A glutamine near the C-terminal end of the target, a DUF305 domain-containing protein, sat where both helices of a 73-residue minibinder met its surface. Around it lay a largely helical site of alanines, threonines and larger hydrophobic residues, bordered by charged side chains.

Target sequence: MSRIRTTLMLTGALATAITLAGCSSGSGSMSGMDHGSSSTAAPSNAEAGNFNDQDVMFAQMMTAHHQQAIEMSDMLLAKTGVDDNVTQFAEKIKAAQQPEIETMTGWLESWGESTDSMSGMDHGSDGMMSDDDMNALEQADGASAGKLFLEQMIQHHQGAIDMAQTEVDSGENPDAVALAKKIVTDQTAEIAEMQTMLASL

Starting binder sequence: SRLPGETPEEERQRLMRMVRDNMGRAMEAFVRQLTDALRKGKSGEEIAELIAAYAAIFAKRMKALYILEQKGQ

Here is the predicted structure of the unmutated complex.
């Protein structure tokens, strides 16, 4: 018996929460099934019963927050002359955040809650870009747009971390709390990466 | 990006402050997550992974500070 089993235990522990959220869609078998809950709703329905107002607020605010990050990324990606590392990072942000929007929107639907972000808090504490900030990014040329994008996205990420930490502290839905913990760690790492790029440009 | 009227040295100092401020926030996040993991009885392997993730975060921020320091020489 080799030592491979220790490595498998470590890998399995990491995948547990994420696998349940991601793999539930496969539990109903993908082909030919038309039982309504078996192929599409299983992950969302499994989480429907235990949530509080903080979970709802987190999902609503973070969905809107992620949508703006994608908008910022699209503005940057539409430009020419942007540093390649910055454009690759913008694509990484979109690829990571779009599935999280779908996850949170699915929770809101399963909870019977609005996907409208109108219930958000004070704008200054959430790191959202103002209309003027978005216009400045849109108007920037490619050479300066990369730096502006990084500075704006760092602030934007810090707002997401603060909201996610509030969810970790006060949320009750296990999947929402798990996503919030992941966001704190992942976006803290992304800020560090953006700061290194910004320093190098 | 350099702000209107900002000199290159002023920009470098502003970016260094931003890195230092975010290092402080990352330390707070690490302590909160580590405290929660210990309170919940997470495995030694899960705790080691958390420590490794934040060690990489701090190393990258030290690299950013090093790059910015070199620009002032």
């Amino acid at each position: 018996m080799s030592r491979i089993r220790t490595t498998l235990m470590l890998t399995g522990a990491l995948a547990t929460a994420i696998t349940l959220a991601g793999c539930s869609s496969g539990s109903g078998s993908m082909s030919g099934m038309d039982h309504g809950s078996s192929s599409t709703a299983a992950p969302s329905n499994a989480e429907a019963g235990n949530f509080n107002d903080q979970d709802v607020m987190f999902a609503q605010m973070m969905t809107a927050h992620h949508q703006q990050a994608i908008e910022m990324s699209d503005m940057l990606l539409a430009k020419t002359g942007v540093d390649d590392n910055v454009t690759q990072f913008a694509e990484k942000i979109k690829a990571a955040q779009q599935p999280e929007i779908e996850t949170m929107t699915g929770w809101l639907e399963s909870w019977g809650e609005s996907t409208d972000s109108m219930s958000g808090m004070d704008h200054g504490s959430d790191g959202m870009m103002s209309d003027d900030d978005m216009n400045a990014l849109e108007q920037a040329d490619g050479a300066s747009a990369g730096k502006l994008f990084l500075e704006q996205m760092i602030q934007h990420h810090q707002g997401a971390i603060d909201m996610a930490q509030t969810e970790v502290d006060s949320g009750e839905n296990p999947d929402a709390v798990a996503l919030a913990k992941k966001i704190v760690t992942d976006q803290t790492a992304e800020i560090a990466e953006m700061q290194t790029m910004l320093a190098s440009l | 990006s350099r702000l209107p009227g900002e000199t290159p040295e002023e920009e470098r100092q502003r970016l260094m402050r931003m890195v230092r401020d975010n290092m402080g926030r990352a330390m707070e996040a690490f302590v909160r997550q580590l405290t929660d993991a210990l309170r919940k009885g997470k495995s030694g392997e899960e705790i080691a992974e958390l420590i490794a993730a934040y060690a990489a975060i701090f190393a990258k921020r030290m690299k950013a500070l090093y790059i910015l320091e070199q620009k002032g020489q």

That glutamine, target Q195, contacted M18 and V19 on the binder's first helix and R61 and A64 on its second. Each step below made substitutions in the template, meaning the best binder so far. All structures and binding effects here were computed, and none was measured.

## Step 1: D21Y and K40W

In helix 1, D21 had no stable partner, while K40 sat near the like-charged target K181. For this pair, predicted binding was higher, and the variant became the template.

Y21 grazed target Q158, and W40 made no lasting contact. The binder shifted, its N22 hydrogen bonding to target Q158 and its F30 meeting target L14. Relief of lysine-lysine repulsion may have helped, though neither substitution was tested alone.

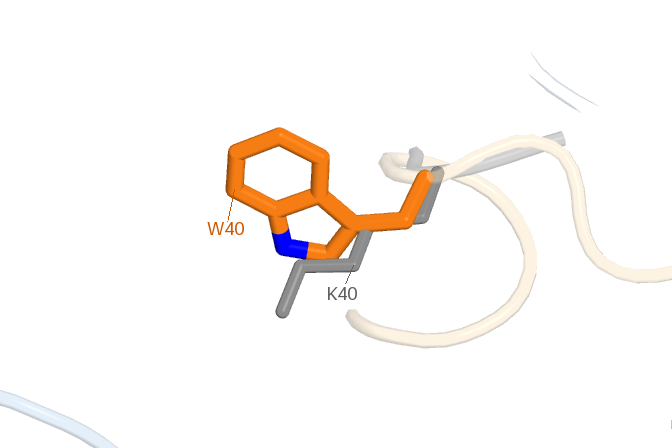
K40W, with the old side chain gray and the new one orange; target residues, blue in close-ups, are too distant to appear here. In every panel, a dashed line is a polar contact in that particular model; the text follows the consensus of the predictions, so the two can differ.

## Step 2: D36Y, I51L and Y54L

D36 in helix 1 formed a salt bridge with target K181. In helix 2, I51 touched target I18, and Y54 hydrogen bonded to target T185. Introduced into the template, these substitutions produced a large loss in predicted binding.

Y36 reached target V168 and D169, but the salt bridge vanished, neither leucine held a contact, and binder Q33 lost its hydrogen bonds. The new contacts probably could not replace that polar network.

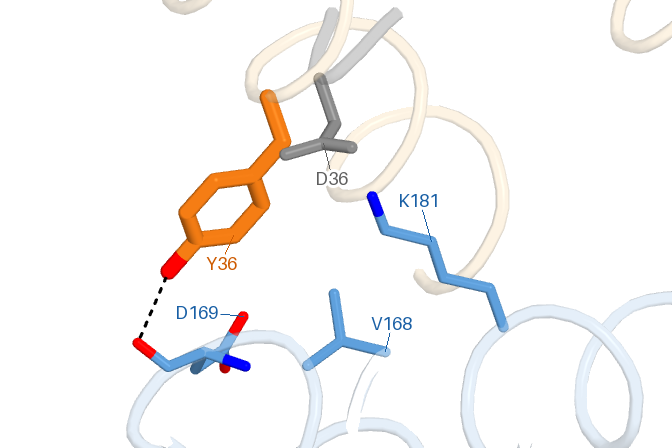
D36Y with target V168, D169 and K181.

## Step 3: E11R, V19I and K60T

Binder E11 paired with target K147 near target E151, and V19 rested on target Q195. K60 in helix 2 lay against target A192 and bridged to target E193. The computed result was much weaker binding, so the template stayed.

I19 kept its partner, T60 lost target E193, and R11 faced the positive K147. Turning an attraction into a repulsion was one plausible cost.

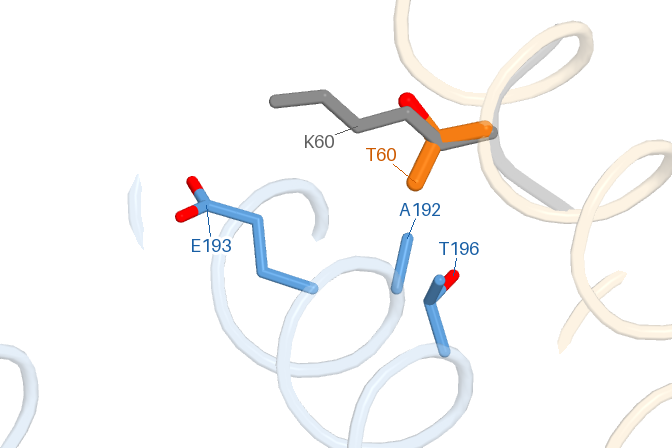
K60T with target A192, E193 and T196.

## Step 4: D36A, I51L and E69K

Binder D36 paired with target K181 and I51 touched target I18, while E69 in helix 2 had no regular partner. With these substitutions applied, binding was predicted to be reduced, and they were dropped.

None of the new residues engaged the target, and binder Y54 lost its hydrogen bond to target T185. Alanine's inability to pair with lysine probably contributed.

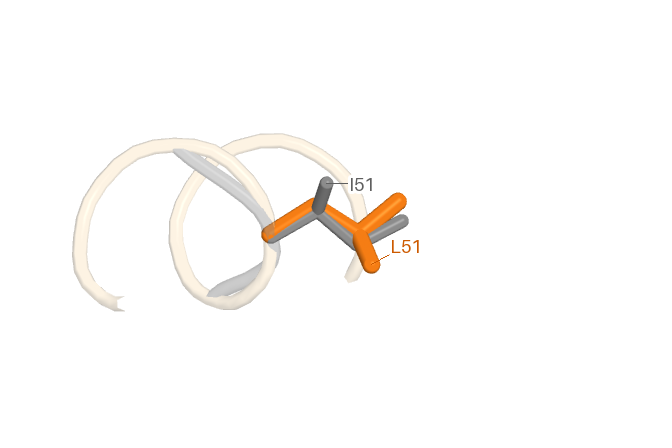
I51L, with no target residue near enough to draw.

## Step 5: V19I, R20I and E69Q

Of these binder positions, only V19 held a contact, with target Q195. For this variant, the modelled interface bound worse, leaving the template unchanged.

I19 still met Q195, but the binder moved and its F30 left target L14. Isoleucine's extra carbon may have fitted poorly, although the contacts offered no clear explanation.

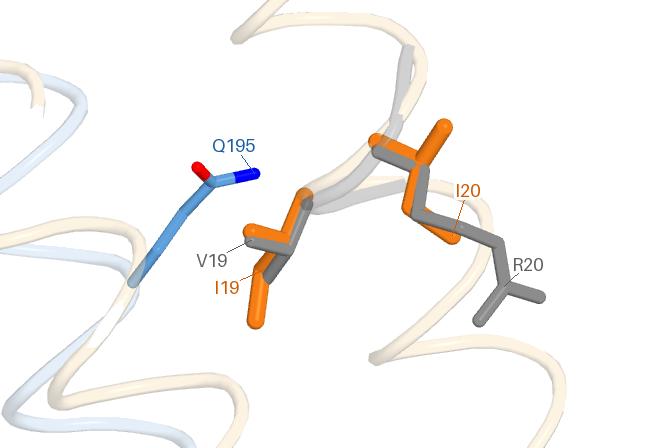
V19I and R20I with target Q195.

## Step 6: M16E and V19T

In helix 1, M16 made no persistent contact, and V19 leaned on target Q195. For this pair, predicted binding was lower, and neither was kept.

T19 stayed against Q195 as the pose shifted. Threonine has roughly valine's shape but replaces a methyl with a hydroxyl, so the position may have preferred a nonpolar surface. An effect of M16E remained possible.

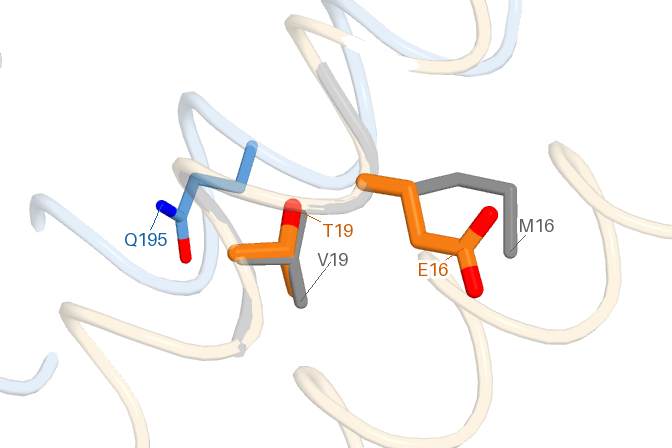
V19T and M16E with target Q195.

## Step 7: R2A and V19T

R2, in the binder's opening loop, had no settled partner, while V19 touched target Q195. Introduced into the template, the pair produced a loss in computed binding and was discarded.

A2 now touched target E151, and T19 retained target Q195. Two losses sharing V19T strengthened the suspicion against threonine without isolating it.

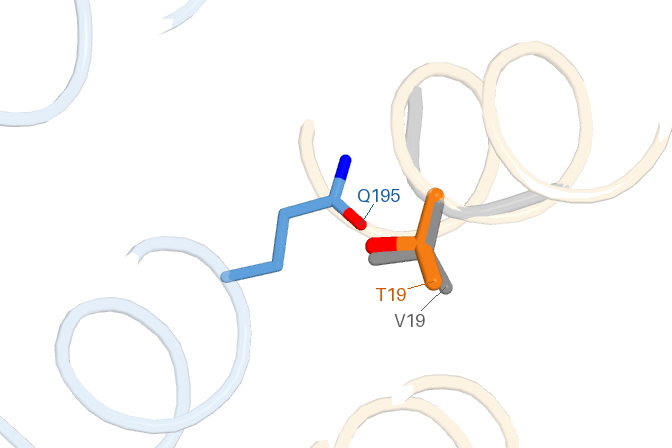
V19T with target Q195.

## Step 8: E11L, R14L and R32E

Along helix 1, E11, R14 and R32 formed salt bridges with target K147, E151 and D169, respectively. Computed binding for this set was far weaker, and the template stood.

The variant could not be placed reliably, so its contacts were unknown. Leucines cannot form salt bridges, and glutamate would be expected to repel D169, suggesting that the charge match had been lost.

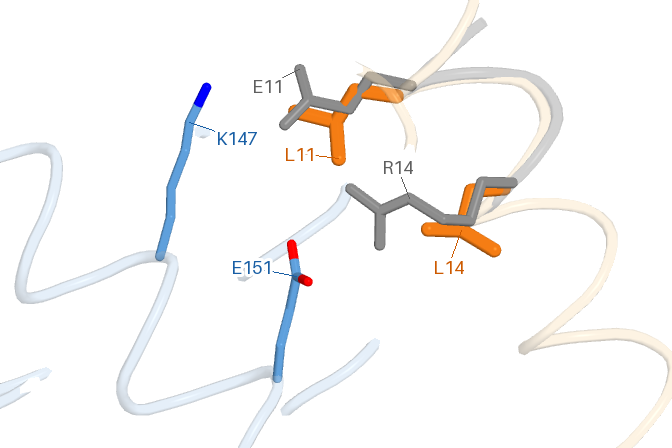
R14L and E11L with target K147 and E151.

## Step 9: S43D, Y54F and I67R

S43, in the loop between the binder's helices, had no stable contact. In helix 2, Y54 hydrogen bonded to target T185, and I67 covered target A199. With these substitutions applied, expected binding was sharply reduced, and they were set aside.

No dependable pose emerged. Removing tyrosine's hydroxyl or bringing a charge against a small hydrophobic residue could each have hurt.

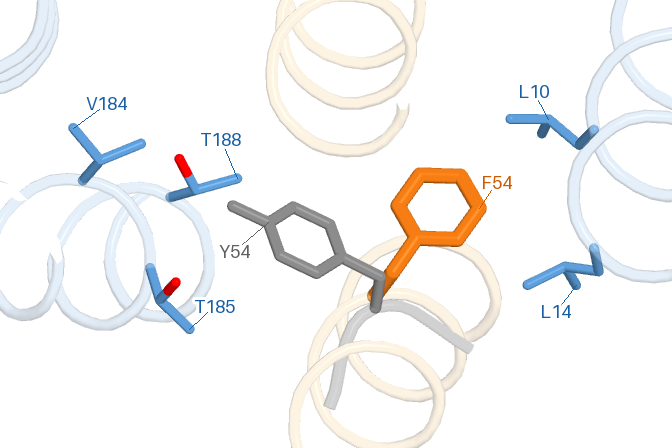
Y54F with target L10, L14, V184, T185 and T188.

## Step 10: D36E and G41I

Binder D36 paired with target K181, while loop residue G41 had no partner. For this variant, the interface was predicted to bind far worse, so it was not retained.

Its position on the target was uncertain. Glutamate kept the charge but added length, perhaps misaligning the salt bridge. Alternatively, isoleucine may have strained a turn that relied on glycine's flexibility.

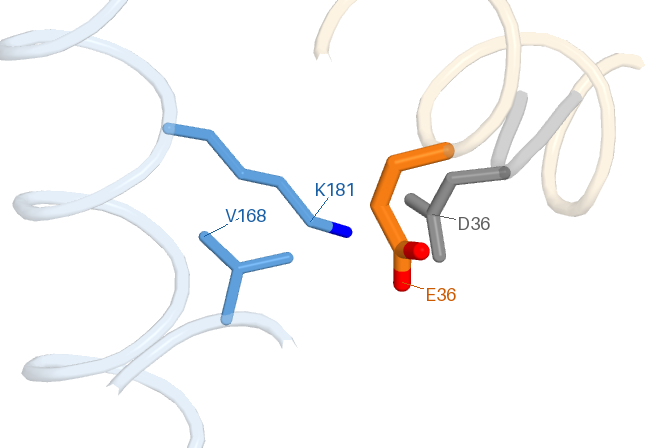
D36E with target V168 and K181.

## Step 11: M18I, I57V and K63N

M18 in helix 1 lay against target I154. In helix 2, I57 covered target T188 and A189, and K63 touched target T196. For this set, modelled binding was much lower, and the template remained.

There was no trustworthy pose to inspect. Each replacement had a shorter reach, which may have loosened packing along both helices.

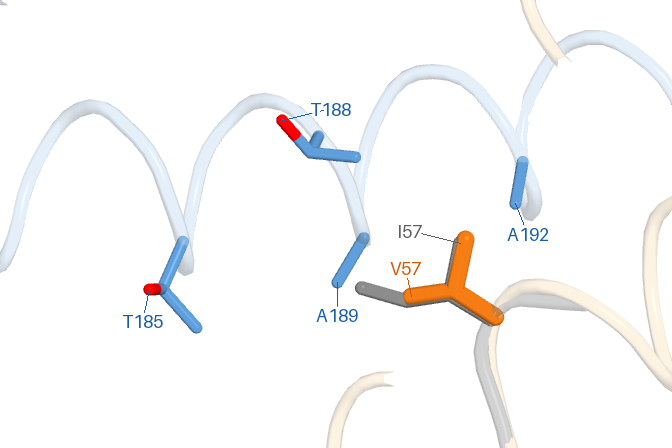
I57V with target T185, T188, A189 and A192.

## Step 12: M27F, Q33Y and K60L

In helix 1, M27 brushed target A13, and Q33 hydrogen bonded to target T185 and the backbone of target K181. Binder K60 paired with target E193. Introduced into the template, the substitutions produced a large predicted loss and were dropped.

F27 held no contact, L60 lost target E193, and Y33 turned to target Q165 and V184. Glutamine's amide can both donate and accept hydrogen bonds, in an arrangement that the bulkier tyrosine probably could not reproduce.

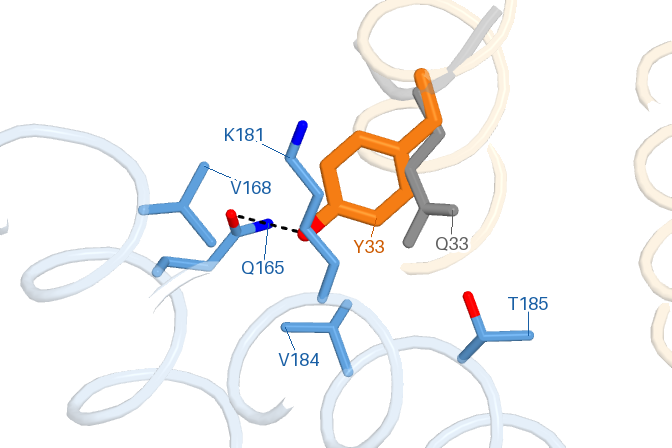
Q33Y with target Q165, V168, K181, V184 and T185.

## Step 13: G41M, F58Y and K71V

Binder G41 had no partner. In helix 2, F58 touched target L10, and K71 hydrogen bonded to the backbone of target A199 and L201. The computation gave much weaker binding, so nothing carried forward.

The variant's placement was unresolved. Valine could not supply lysine's side-chain hydrogen bonds, but a stiffer loop or a hydroxyl beside L10 might also have mattered.

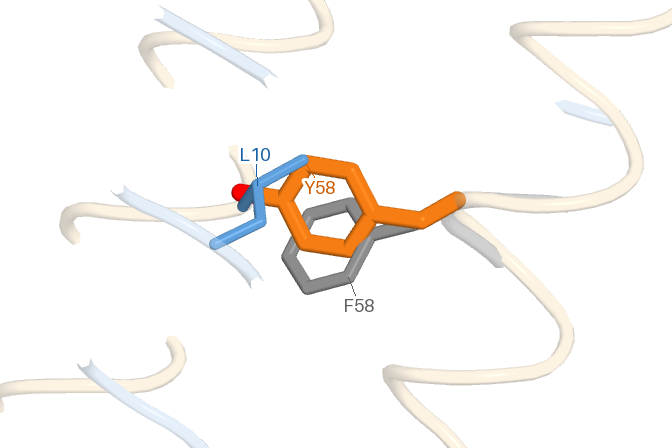
F58Y with target L10.

## Step 14: R20K and Y54F

Binder R20 made no lasting contact, while Y54 both rested on and hydrogen bonded to target T185. With the pair applied, predicted binding was reduced, and the template was kept.

F54 only skimmed target T185 and T188, although binder N22 gained a hydrogen bond to target Q195. Since R20K was a conservative change at a position without contacts, the missing hydroxyl was the likelier cause.

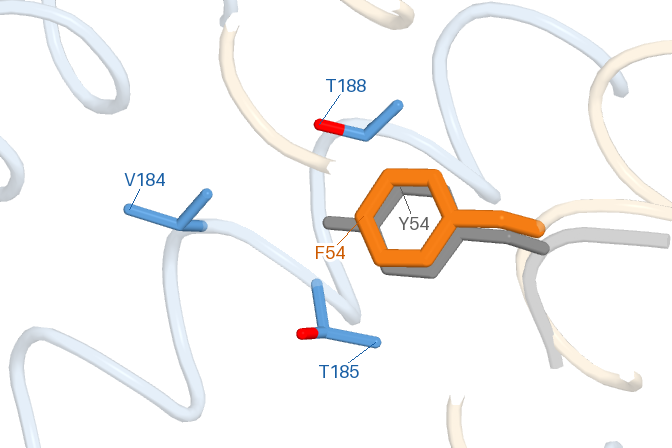
Y54F with target V184, T185 and T188.

## Step 15: S1R and S43M

In the binder's loops, S1 lightly touched target S144, K147, L148 and E151, and S43 had no partner. For this variant, the modelled interface bound far worse, and it was discarded.

R1 lay on target L148 and hydrogen bonded through its backbone to target E151, while M43 grazed target S25. The pose shifted, but these contacts did not explain the loss.

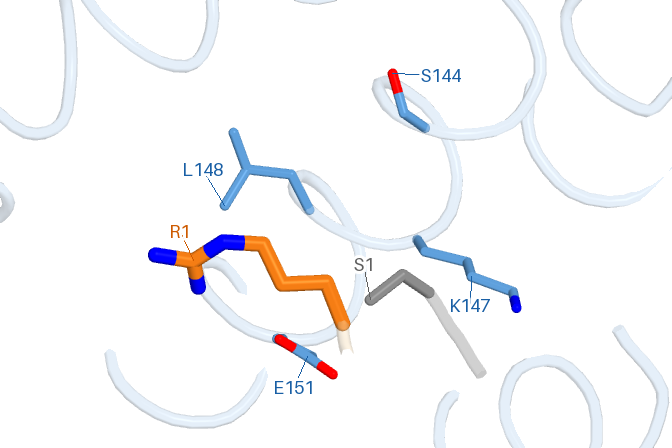
S1R with target S144, K147, L148 and E151.

## Step 16: V19N and K71L

Binder V19 touched target Q195, and K71 held the backbone at the target's C-terminal end. For this pair, computed binding was much lower, leaving the template in place.

N19 still met Q195, but L71 made no stable contact. Losing lysine's hydrogen bonds probably contributed, perhaps together with the added polarity at position 19.

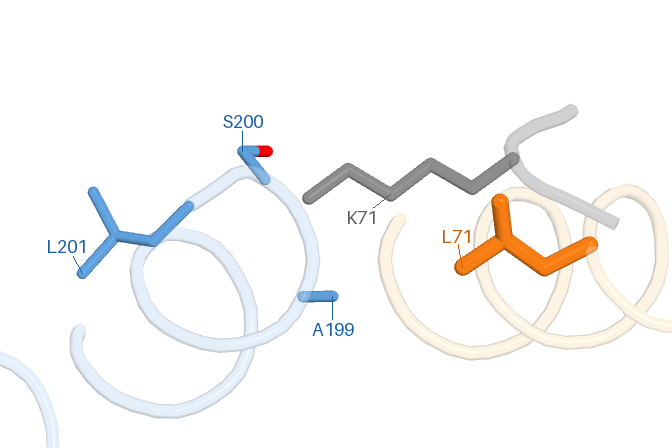
K71L with target A199, S200 and L201.

## Step 17: S1L and A64F

Binder S1 brushed the patch around target L148, and A64 in helix 2 sat lightly against target Q195, T196 and A199. Introduced into the template, the pair produced a steep loss in predicted binding and was not kept.

No reliable arrangement was found. A phenyl ring may have been too large for the space that alanine occupied, though S1L could also have contributed.

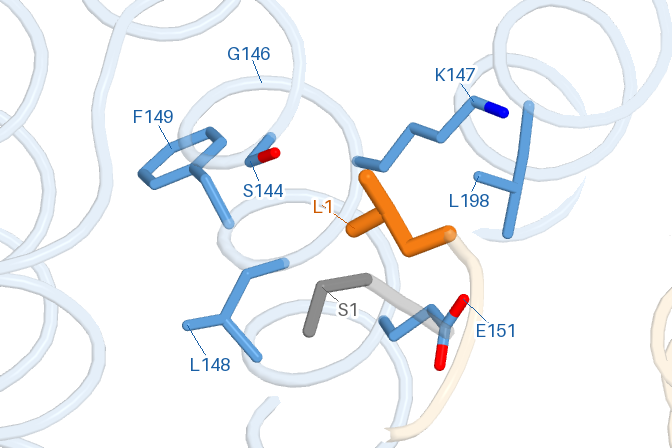
S1L with nearby target residues, including S144, K147, L148 and E151.

## Step 18: G24P, K60N and R61M

G24 in helix 1 had no partner. Binder K60 and R61 both touched target A192, with K60 also bridging to target E193 and R61 hydrogen bonding to the backbone of target T188. Computed binding was tighter, and this variant became the template.

P24 made no contact. N60 and M61 stayed on A192 but gave up those two polar links. The binder shifted, so that Y21 settled on target Q158, R25 bonded to that residue's backbone, and N22 bonded to target Q195.

Better seating of helix 1 may have explained the gain, but no single substitution could be credited. Binder F30 also left target L14, so neither that contact nor the E193 salt bridge appeared essential.

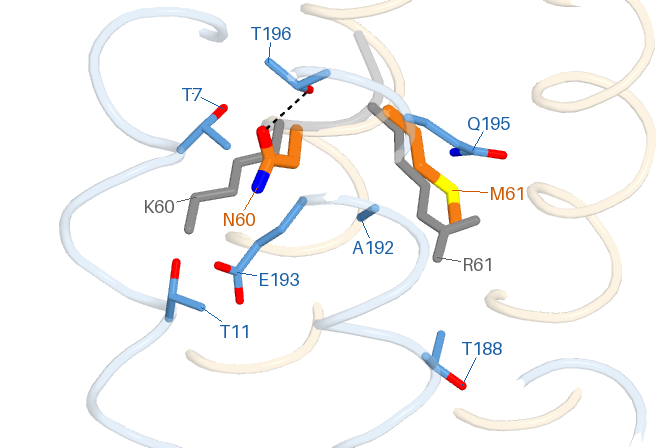
K60N and R61M with nearby target residues, including T188, A192, E193, Q195 and T196.

## What the target wanted

The step 18 design was the best overall, with predicted binding far above the start and a confidently modelled interface. It carried D21Y, G24P, K40W, K60N and R61M.

Final binder sequence: SRLPGETPEEERQRLMRMVRYNMPRAMEAFVRQLTDALRWGKSGEEIAELIAAYAAIFANMMKALYILEQKGQ

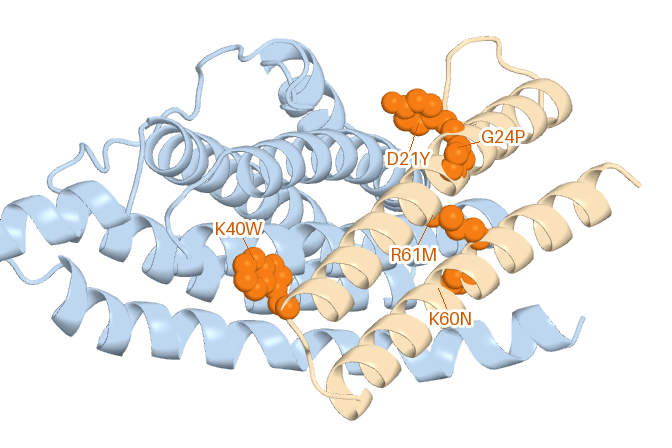
The final complex, with the target pale blue, the binder pale orange and side chains that differ from the start as orange spheres.

The predictions favored matched charges along helix 1, with binder E11, R14, R25, R32 and D36 facing target K147, E151, D162, D169 and K181, respectively. They also favored well-placed hydrogen bonding groups: the binder's N22 amide between target Q158 and Q195, its Q33 amide and Y54 hydroxyl at target T185, and its K71 amine at the backbone of target A199.

Nonpolar side chains supplied much of the packing. Binder L15 and M18 covered target L198, I57 covered target T188 and A189, M61 met target A192, and I67 and L68 met target A199. Beside target Q195, the preferred binder residues were the compact V19 and A64.

Because substitutions always came in groups, the lessons for single positions remained inferences. The predictions argued against breaking the helix 1 salt bridges, placing a lysine beside target K181, removing binder Y54's hydroxyl, enlarging A64, or replacing S1, V19 or the loop glycine G41.